# Designing a minibinder for a SigE family sigma factor

A tryptophan, next in sequence to a tyrosine, is the landmark of a largely helical site on our target, a SigE family RNA polymerase sigma factor from Actinomycetes (the sequence may cover just one domain). The binder has 70 residues. Every structure and binding change described here is a computational prediction, not an observation.

Target sequence: MQDRDTEFGEFLESRAVVMRRTAYLLCGGDWHRAEDLVQTTLTKIYVAWSRIRRDGSVDAYSHKIMVRAAIDESRRAYRRREAVVGDVPELETRPGAGVEDAVDVRRALAQLPAGQRAVVVLRYWEDLSVAETAAALGKSEGTIKSQSAKGLASMRRLLSPSSGDRTEAGEP

Starting binder: MTEEDILELIKDPDSEESKEKYKEFKKENGLSENTSNAYVFFTYLEQLAKKDEKAAKKIFKAFDIYFFGL

This is the structural model for those sequences.
């Protein structure tokens, strides 16, 4: 029989890379916040391990814990007005035409409201269903659909060549 | 423009054909050549997700590989 620490170690080993990537995206490309988020999530999973294992869906619980912690951290960061934002750790990206686009996408993710960011990340990067995303966020499926649409529209708007310039006062 | 065009752009993002298709899309929509390819992609993704969310997710996964190198 495997003991608790062995089972948790196997979970960690199998999910560590994906979990860190998901945290990175949820934190808008801030690796320091992402590492803190992973540590918070792992601590909560470890504390509740026996219960989570009995209920049978460790992956669903890990998404729920991580997303909730990310939203709570975003609220704390907003209230504290964190000043050391903008330095992005060197991300291992492939050389080529996509480098500038990847920077633009990360910047846009960082500007999304935390709820919209969470929905877009879970729906598209984690490939969760509407139902799975709703369960992870504790929201209705209708809310997930609307926030997903708003999140995609916000991403497009933030990537626009003249982002934020929507005035009709442009008589030359 | 089409779902097939976008999939081809993602499949081979460095090809001259892909670069020309992005350039053509920008021109057709009155966008400067400095408009990011990410903007073009998210414009199409937003439209597709309204009609066929499953297809949008597949295209996004290909985009994710291109943009993040996974």
């Amino acid at each position: 029989m495997q003991d608790r620490d062995t089972e948790f170690g196997e979970f960690l080993e199998s999910r560590a890379v994906v979990m860190r990537r998901t945290a990175y995206l949820l934190c808008g490309g801030d690796w320091h916040r992402a590492e803190d988020l992973v540590q918070t999530t792992l601590t909560k999973i470890y504390v509740a391990w026996s219960r989570i294992r009995r209920d049978g869906s460790v992956d669903a619980y890990s998404h729920k814990i991580m997303v909730r912690a990310a939203i709570d951290e975003s609220r704390r960061a907003y209230r504290r007005r964190e000043a050391v934002v903008g330095d992005v750790p060197e991300l291992e990206t492939r050389p080529g035409a996509g480098v500038e686009d990847a920077v633009d996408v990360r910047r846009a993710l960082a500007q999304l409201p935390a709820g919209q960011r969470a929905v877009v990340v879970l729906r598209y990067w984690e490939d969760l269903s509407v139902a799975e995303t709703a369960a992870a966020l504790g929201k209705s499926e209708g809310t997930i659909k609307s926030q997903s649409a708003k999140g995609l529209a916000s991403m497009r708007r933030l990537l626009s060549p003249s982002s934020g310039d929507r005035t009709e006062a442009g008589e030359p | 423009m089409t779902e097939e065009d976008i999939l081809e752009l993602i499949k081979d993002p460095d090809s001259e054909e892909s670069k020309e298709k992005y350039k053509e899309f920008k021109k057709e929509n009155g966008l400067s050549e400095n408009t990011s390819n990410a903007y073009v992609f998210f414009t199409y993704l937003e439209q597709l997700a309204k009609k066929d969310e499953k297809a949008a997710k597949k295209i996004f996964k290909a985009f994710d590989i291109y943009f993040f190198g996974l």

The tryptophan is target W125. At the start, binder helix 4 lies against it and its neighbour Y124, and reaches L25 and V105. Binder helix 3 covers the target stretch from L152 to P161. Each design makes substitutions in the parent, the best binder so far.

## 1. E46I + K57R

The predicted verdict on E46I + K57R is that binding worsens. In the parent, binder E46 forms a salt bridge with target R156, while K57 pairs with target D127 close to the like-charged R123. Isoleucine cannot form the first bridge, and arginine brings a bulkier positive group to the second. The variant has no reliable pose, so we cannot tell which matters.

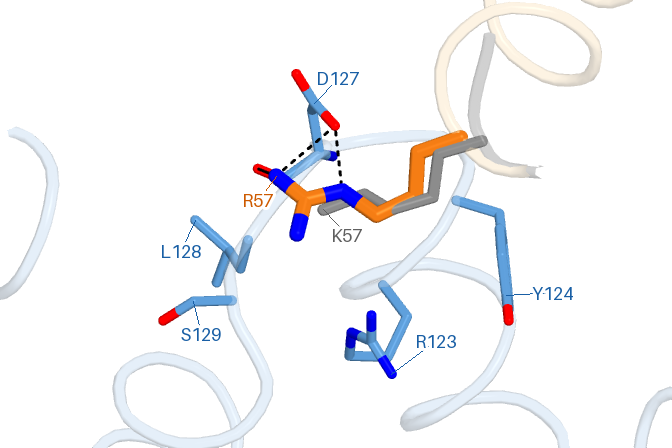
K57R beside target R123, Y124 and D127, with the old side chain gray, the new one orange and the target's residues blue. Only one of the repeated predictions is pictured each time, with dashes for its possible hydrogen bonds; the description keeps to bonds found in a majority of the models.

## 2. E46I + F67W

The E46I + F67W variant's affinity is estimated to be lower than the parent's. Binder F67 rests on target D101 and V105, where tryptophan needs more room. Again the placement is uncertain. Both designs so far share E46I, which casts suspicion on it without clearing its partners.

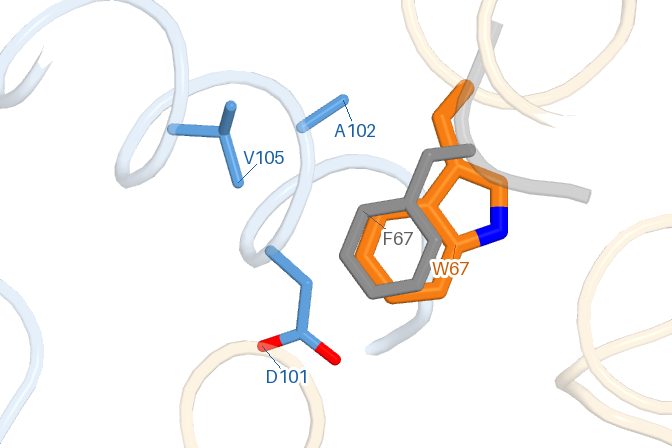
F67W near target D101, A102 and V105.

## 3. F60Y + L70K

With F60Y + L70K, predicted binding falls sharply. Binder F60 lies against target Y124 and W125, and L70 touches target R21. Tyrosine may push a hydroxyl into a greasy contact, and lysine may be repelled by the arginine, but without a trustworthy pose both remain guesses.

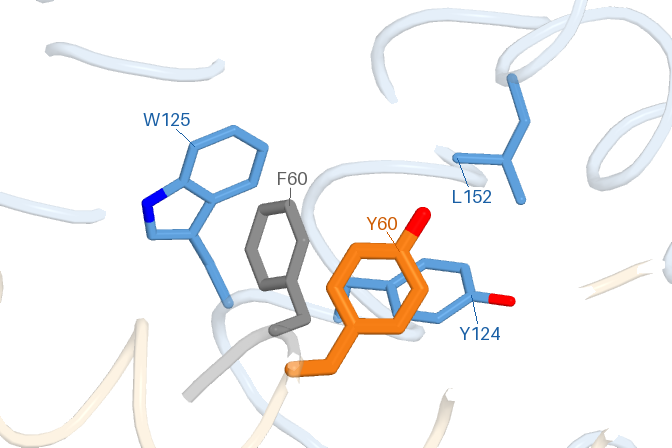
F60Y, laid onto the parent's pose, with target Y124, W125 and L152.

## 4. D64P + F68L

For D64P + F68L, the computed verdict is a large improvement. Binder D64 had a salt bridge with target R21 and a hydrogen bond to W125; proline gives these up and packs against L25 and W125. Binder F68 touched target L25, V105 and W125, whereas leucine keeps V105 and reaches Y24 and R106.

Elsewhere, binder L70 gains target L25 and a backbone hydrogen bond to R21, and F60 gains V120, although binder N37 and A38 lose their backbone bonds to target D101. Compact nonpolar side chains seem to let this end of the binder settle better, but the credit belongs to the pair. This design becomes the parent.

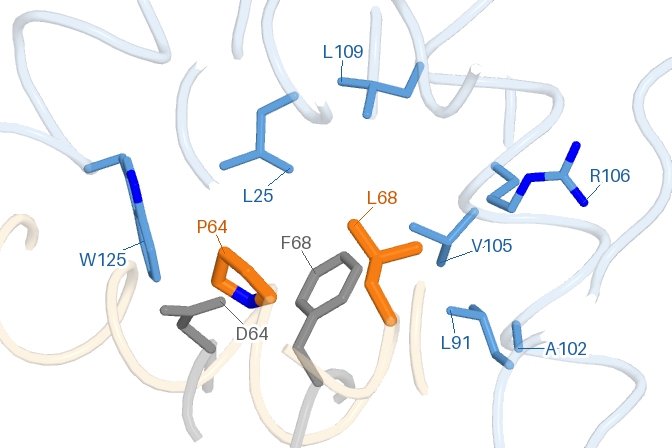
F68L and D64P among target L25, V105, R106 and W125.

## 5. A38Y + L70N

Affinity for A38Y + L70N is estimated to be far below the parent's. Binder A38 sits against target L159, perhaps with little space for a ring. L70 now touches target R21, Y24, L25 and W31, a patch that a small polar asparagine would probably cover poorly. No dependable pose emerges to test either idea.

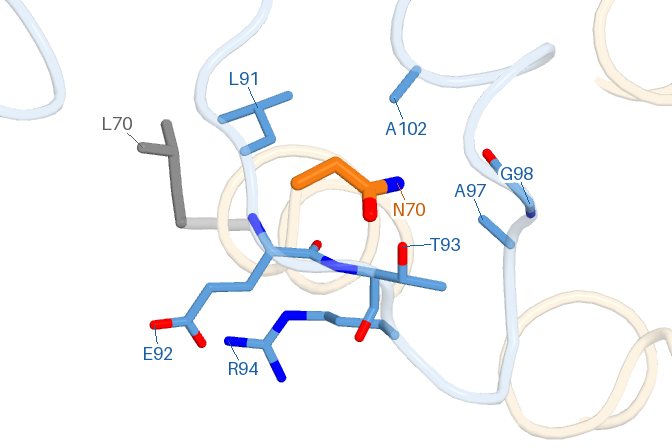
L70N, laid onto the parent's pose, with target L91, E92, R94 and A102.

## 6. Y39N + P64I

Under Y39N + P64I, predicted binding stays put. Binder Y39 lay against target R156, L159 and S160; asparagine keeps L159 and hydrogen-bonds to S160 and the R156 backbone. Isoleucine at 64 covers target L25 and W125 as proline does. Neither the aromatic ring nor the proline appears essential. The parent is kept.

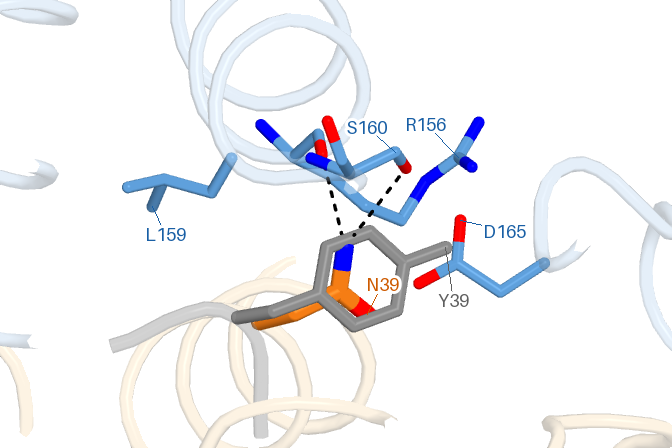
Y39N beside target R156, L159 and S160.

## 7. F42M + E46L

The modelled verdict on F42M + E46L is steady binding. Methionine keeps binder F42's contacts with target L152, M155 and R156 but loses L159. Leucine at 46 trades the salt bridge for packing against target L152, A153 and R156, so that bridge looks replaceable. Isoleucine's poorer showing earlier could reflect its branching near the backbone, which suits helices less well. The parent is unchanged.

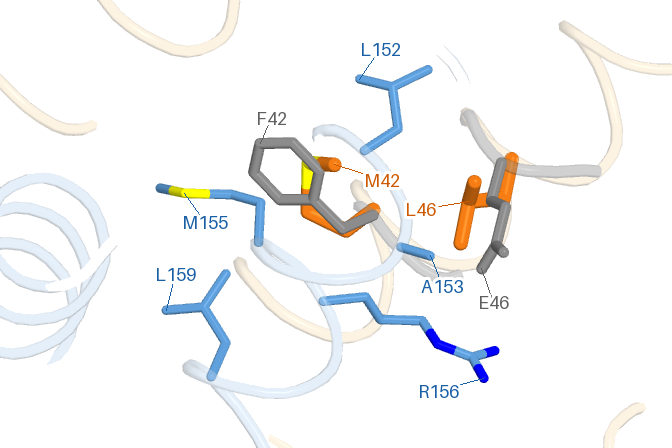
F42M and E46L against target L152, A153, M155, R156 and L159.

## 8. K11R + F63E

The K11R + F63E variant is expected to bind more weakly than the parent. Binder position 11 makes no lasting target contact with either side chain. F63 touches target V105, but glutamate does not, and binder L70's backbone bond to target R21 also disappears. Exchanging a hydrophobic ring for a charge is the likelier cause.

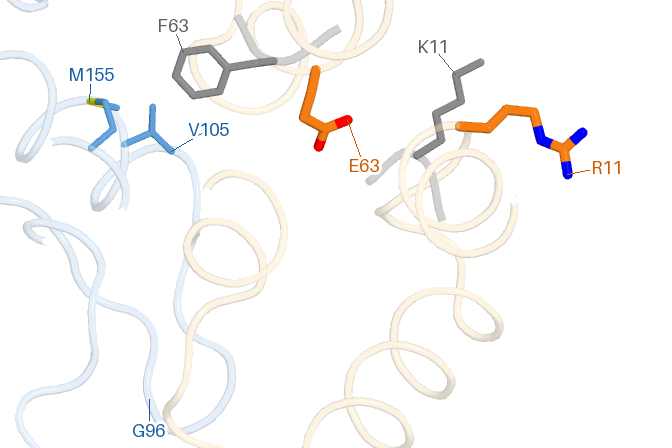
F63E and K11R, shown with target G96, V105 and M155.

## 9. L45A + F67L

With L45A + F67L, computed binding drops steeply. Alanine at binder 45 only grazes target L152, which leucine covered. Leucine at 67 touches target A102 in place of D101 and V105. Despite some new contacts elsewhere, binder F60 loses target V120, P64 loses L25 and L70 loses its bond to R21. Shrinking both side chains seems to loosen the packing well beyond them.

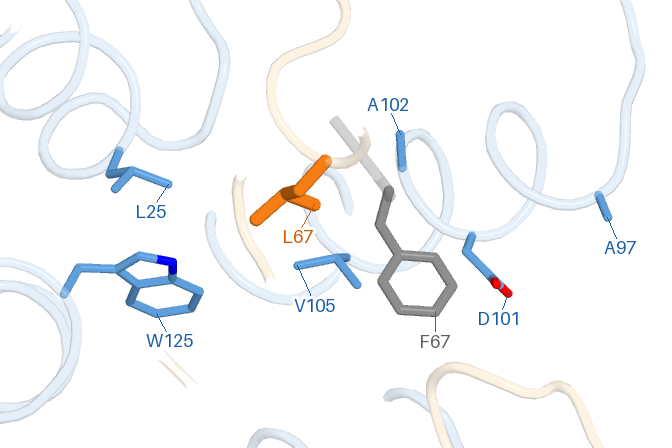
F67L near target D101, A102 and V105.

## 10. S32P + Y39E

The predicted verdict on S32P + Y39E is improved binding. Binder 32 lies in a loop with no persistent target contact, and proline may stiffen it. Glutamate at 39 keeps target L159 and S160 but no longer packs against R156, while binder K61 gains target W125. A negative charge near R156 could help, though no salt bridge appears and the contacts do not settle the cause. Both substitutions enter the parent.

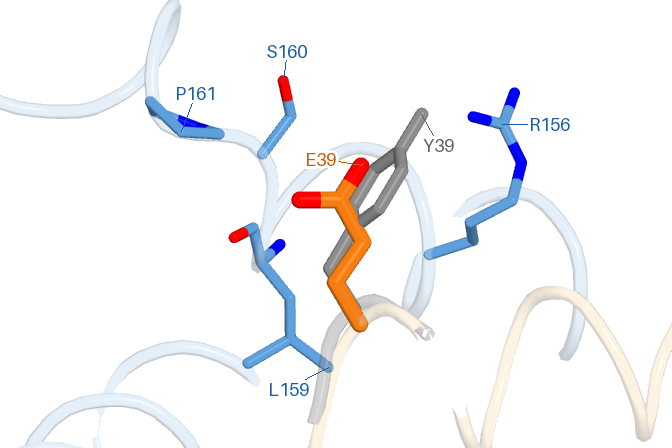
Y39E beside target R156, L159, S160 and P161.

## 11. K57F + P64M

Estimated affinity for K57F + P64M is much lower than the parent's. Phenylalanine at binder 57 lies against target R123, Y124 and D127, but cannot make lysine's salt bridge to D127 or hydrogen bond to the L128 backbone. Methionine at 64 keeps target W125 but loses L25, which proline and isoleucine both touch. Added packing on Y124 and W125 apparently does not compensate.

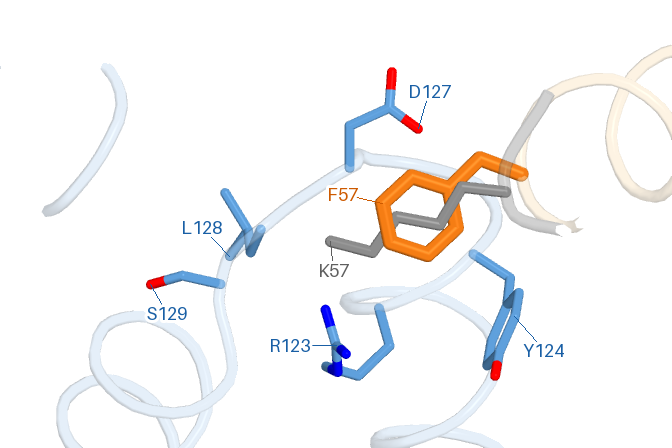
K57F among target R123, Y124, D127 and L128.

## 12. E46D + F67L

With E46D + F67L, predicted binding goes down a long way. Aspartate shortens binder 46's reach toward target A153 and R156, and leucine removes the ring that rests on target D101 and V105. The pose is too uncertain to read, but F67L has now featured in two large declines.

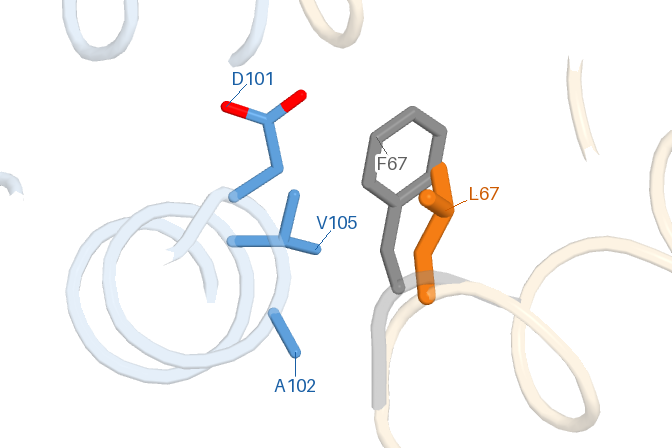
F67L with target D101, A102 and V105.

## 13. E39Q + E46D

For E39Q + E46D, the computed verdict is weaker binding. Glutamine at binder 39 keeps target L159 and S160 but has no charge. Aspartate at 46 retains the salt bridge to target R156 yet loses A153. Either change could be responsible; preserving the bridge is not enough to protect this design.

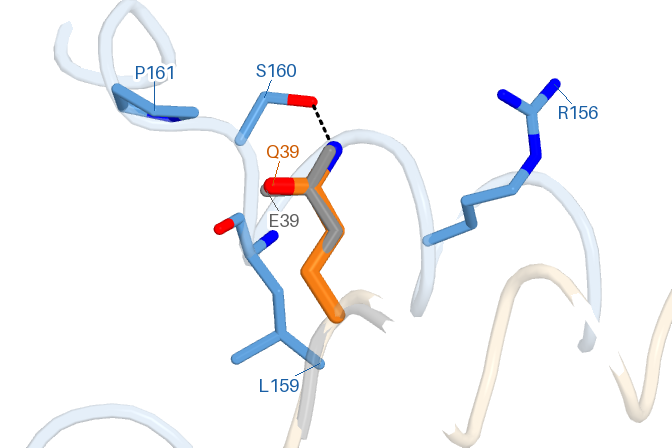
E39Q beside target R156, L159 and S160.

## 14. L9M + F67Y

The L9M + F67Y variant's affinity is estimated to be higher than the parent's. Binder 9 has no stable target contact before or after. Tyrosine at 67 keeps phenylalanine's contacts with target D101 and V105. Binder A38 regains packing and a backbone hydrogen bond with D101, and L45 picks up target L152. A six-membered ring seems to fit here, although the hydroxyl shows no bond of its own and L9M may contribute. Both are carried forward.

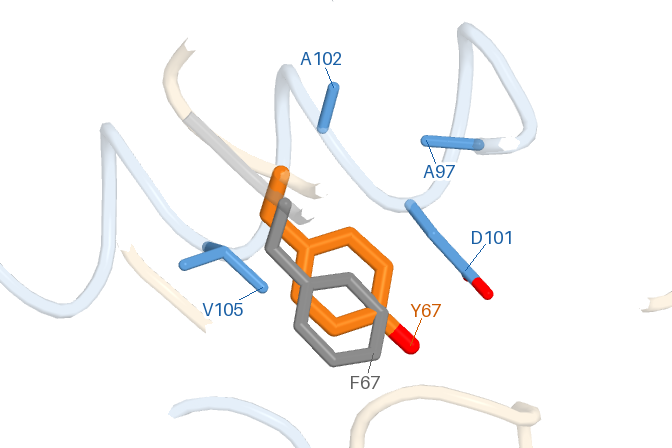
F67Y near target D101, A102 and V105.

## 15. P13F + L68I

With P13F + L68I, modelled binding goes down. Binder 13 makes no regular target contact, though replacing a loop proline could affect the fold. Isoleucine at 68 keeps target Y24 and V105 but misses R106, and binder K61 loses a hydrogen bond to the target Y124 backbone. Leucine's shape may matter, since phenylalanine also missed R106.

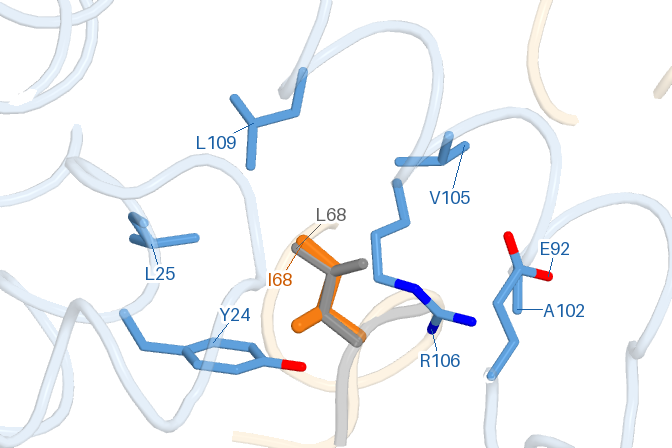
L68I among target Y24, V105 and R106.

## 16. A56E + F60W

The predicted verdict on A56E + F60W is much worse binding. Binder A56 only brushed target Y124, and glutamate now packs against it and forms a hydrogen bond. Tryptophan at 60 keeps target V120, Y124 and L152 but loses W125. Binder A38, E46 and K57 also shed packing contacts. The larger side chains may prop the interface open, costing more than the new bond returns.

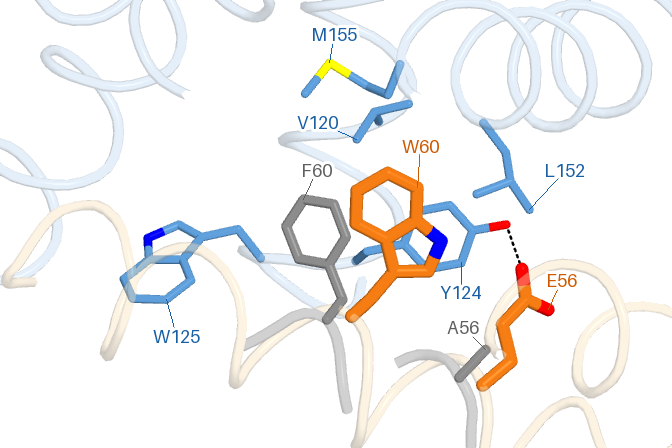
F60W and A56E with target V120, Y124, W125 and L152.

## 17. F42Y + L70T

Affinity for F42Y + L70T is estimated to be below the parent's. Tyrosine at binder 42 keeps target M155, R156 and L159 and adds V105. Threonine at 70 scarcely reaches target R21 and leaves Y24, L25 and W31. The binder shifts, gaining some contacts while L45 and F60 lose target L152. Losing the terminal leucine is a plausible cause, though the added hydroxyl at 42 may share the blame.

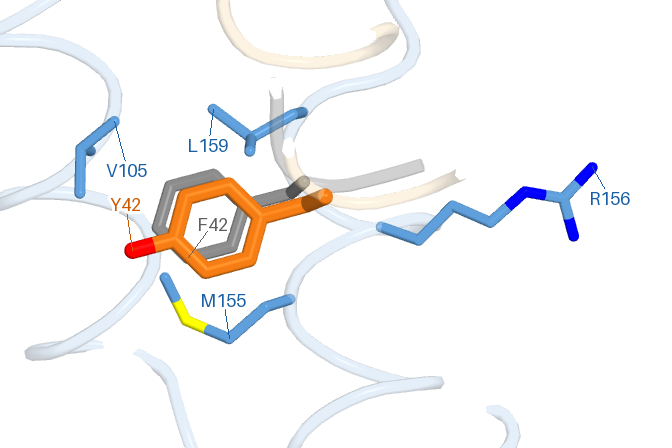
F42Y against target V105, M155, R156 and L159.

## What the predictions favor

The best binder is design 14, which carries L9M, S32P, Y39E, D64P, F67Y and F68L. Its interface is modelled with confidence, and its predicted binding is far better than the starting binder's.

Final binder: MTEEDILEMIKDPDSEESKEKYKEFKKENGLPENTSNAEVFFTYLEQLAKKDEKAAKKIFKAFPIYYLGL

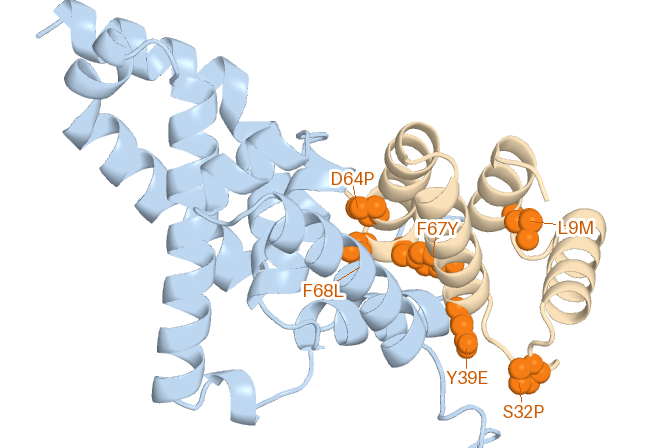
The final complex, with the target pale blue, the binder pale orange and side chains that differ from the start as orange spheres.

Because substitutions come in pairs, each preference is an inference. The predictions favor closely fitted hydrophobic side chains on binder helix 4 and the tail: phenylalanine at 60 against target V120, Y124, W125 and L152; proline or isoleucine at 64 across L25 and W125; phenylalanine at 63 and tyrosine or phenylalanine at 67 on V105; leucine at 68 reaching Y24 and R106; and leucine at 70 by R21, Y24, L25 and W31.

On binder helix 3, they favor alanine at 38, phenylalanine or methionine at 42, leucine at 45, and glutamate or leucine at 46, covering the target from L152 to L159. Polar residues suit the edges, with glutamate at binder 39 by target S160 and lysine at 57 by D127 and L128.

The changes to avoid are those that accompany weaker predicted binding: enlarging binder 38 or 60, shrinking 45, putting isoleucine or aspartate at 46, replacing the lysine at 57, using leucine or tryptophan at 67, and making 63 or 70 polar.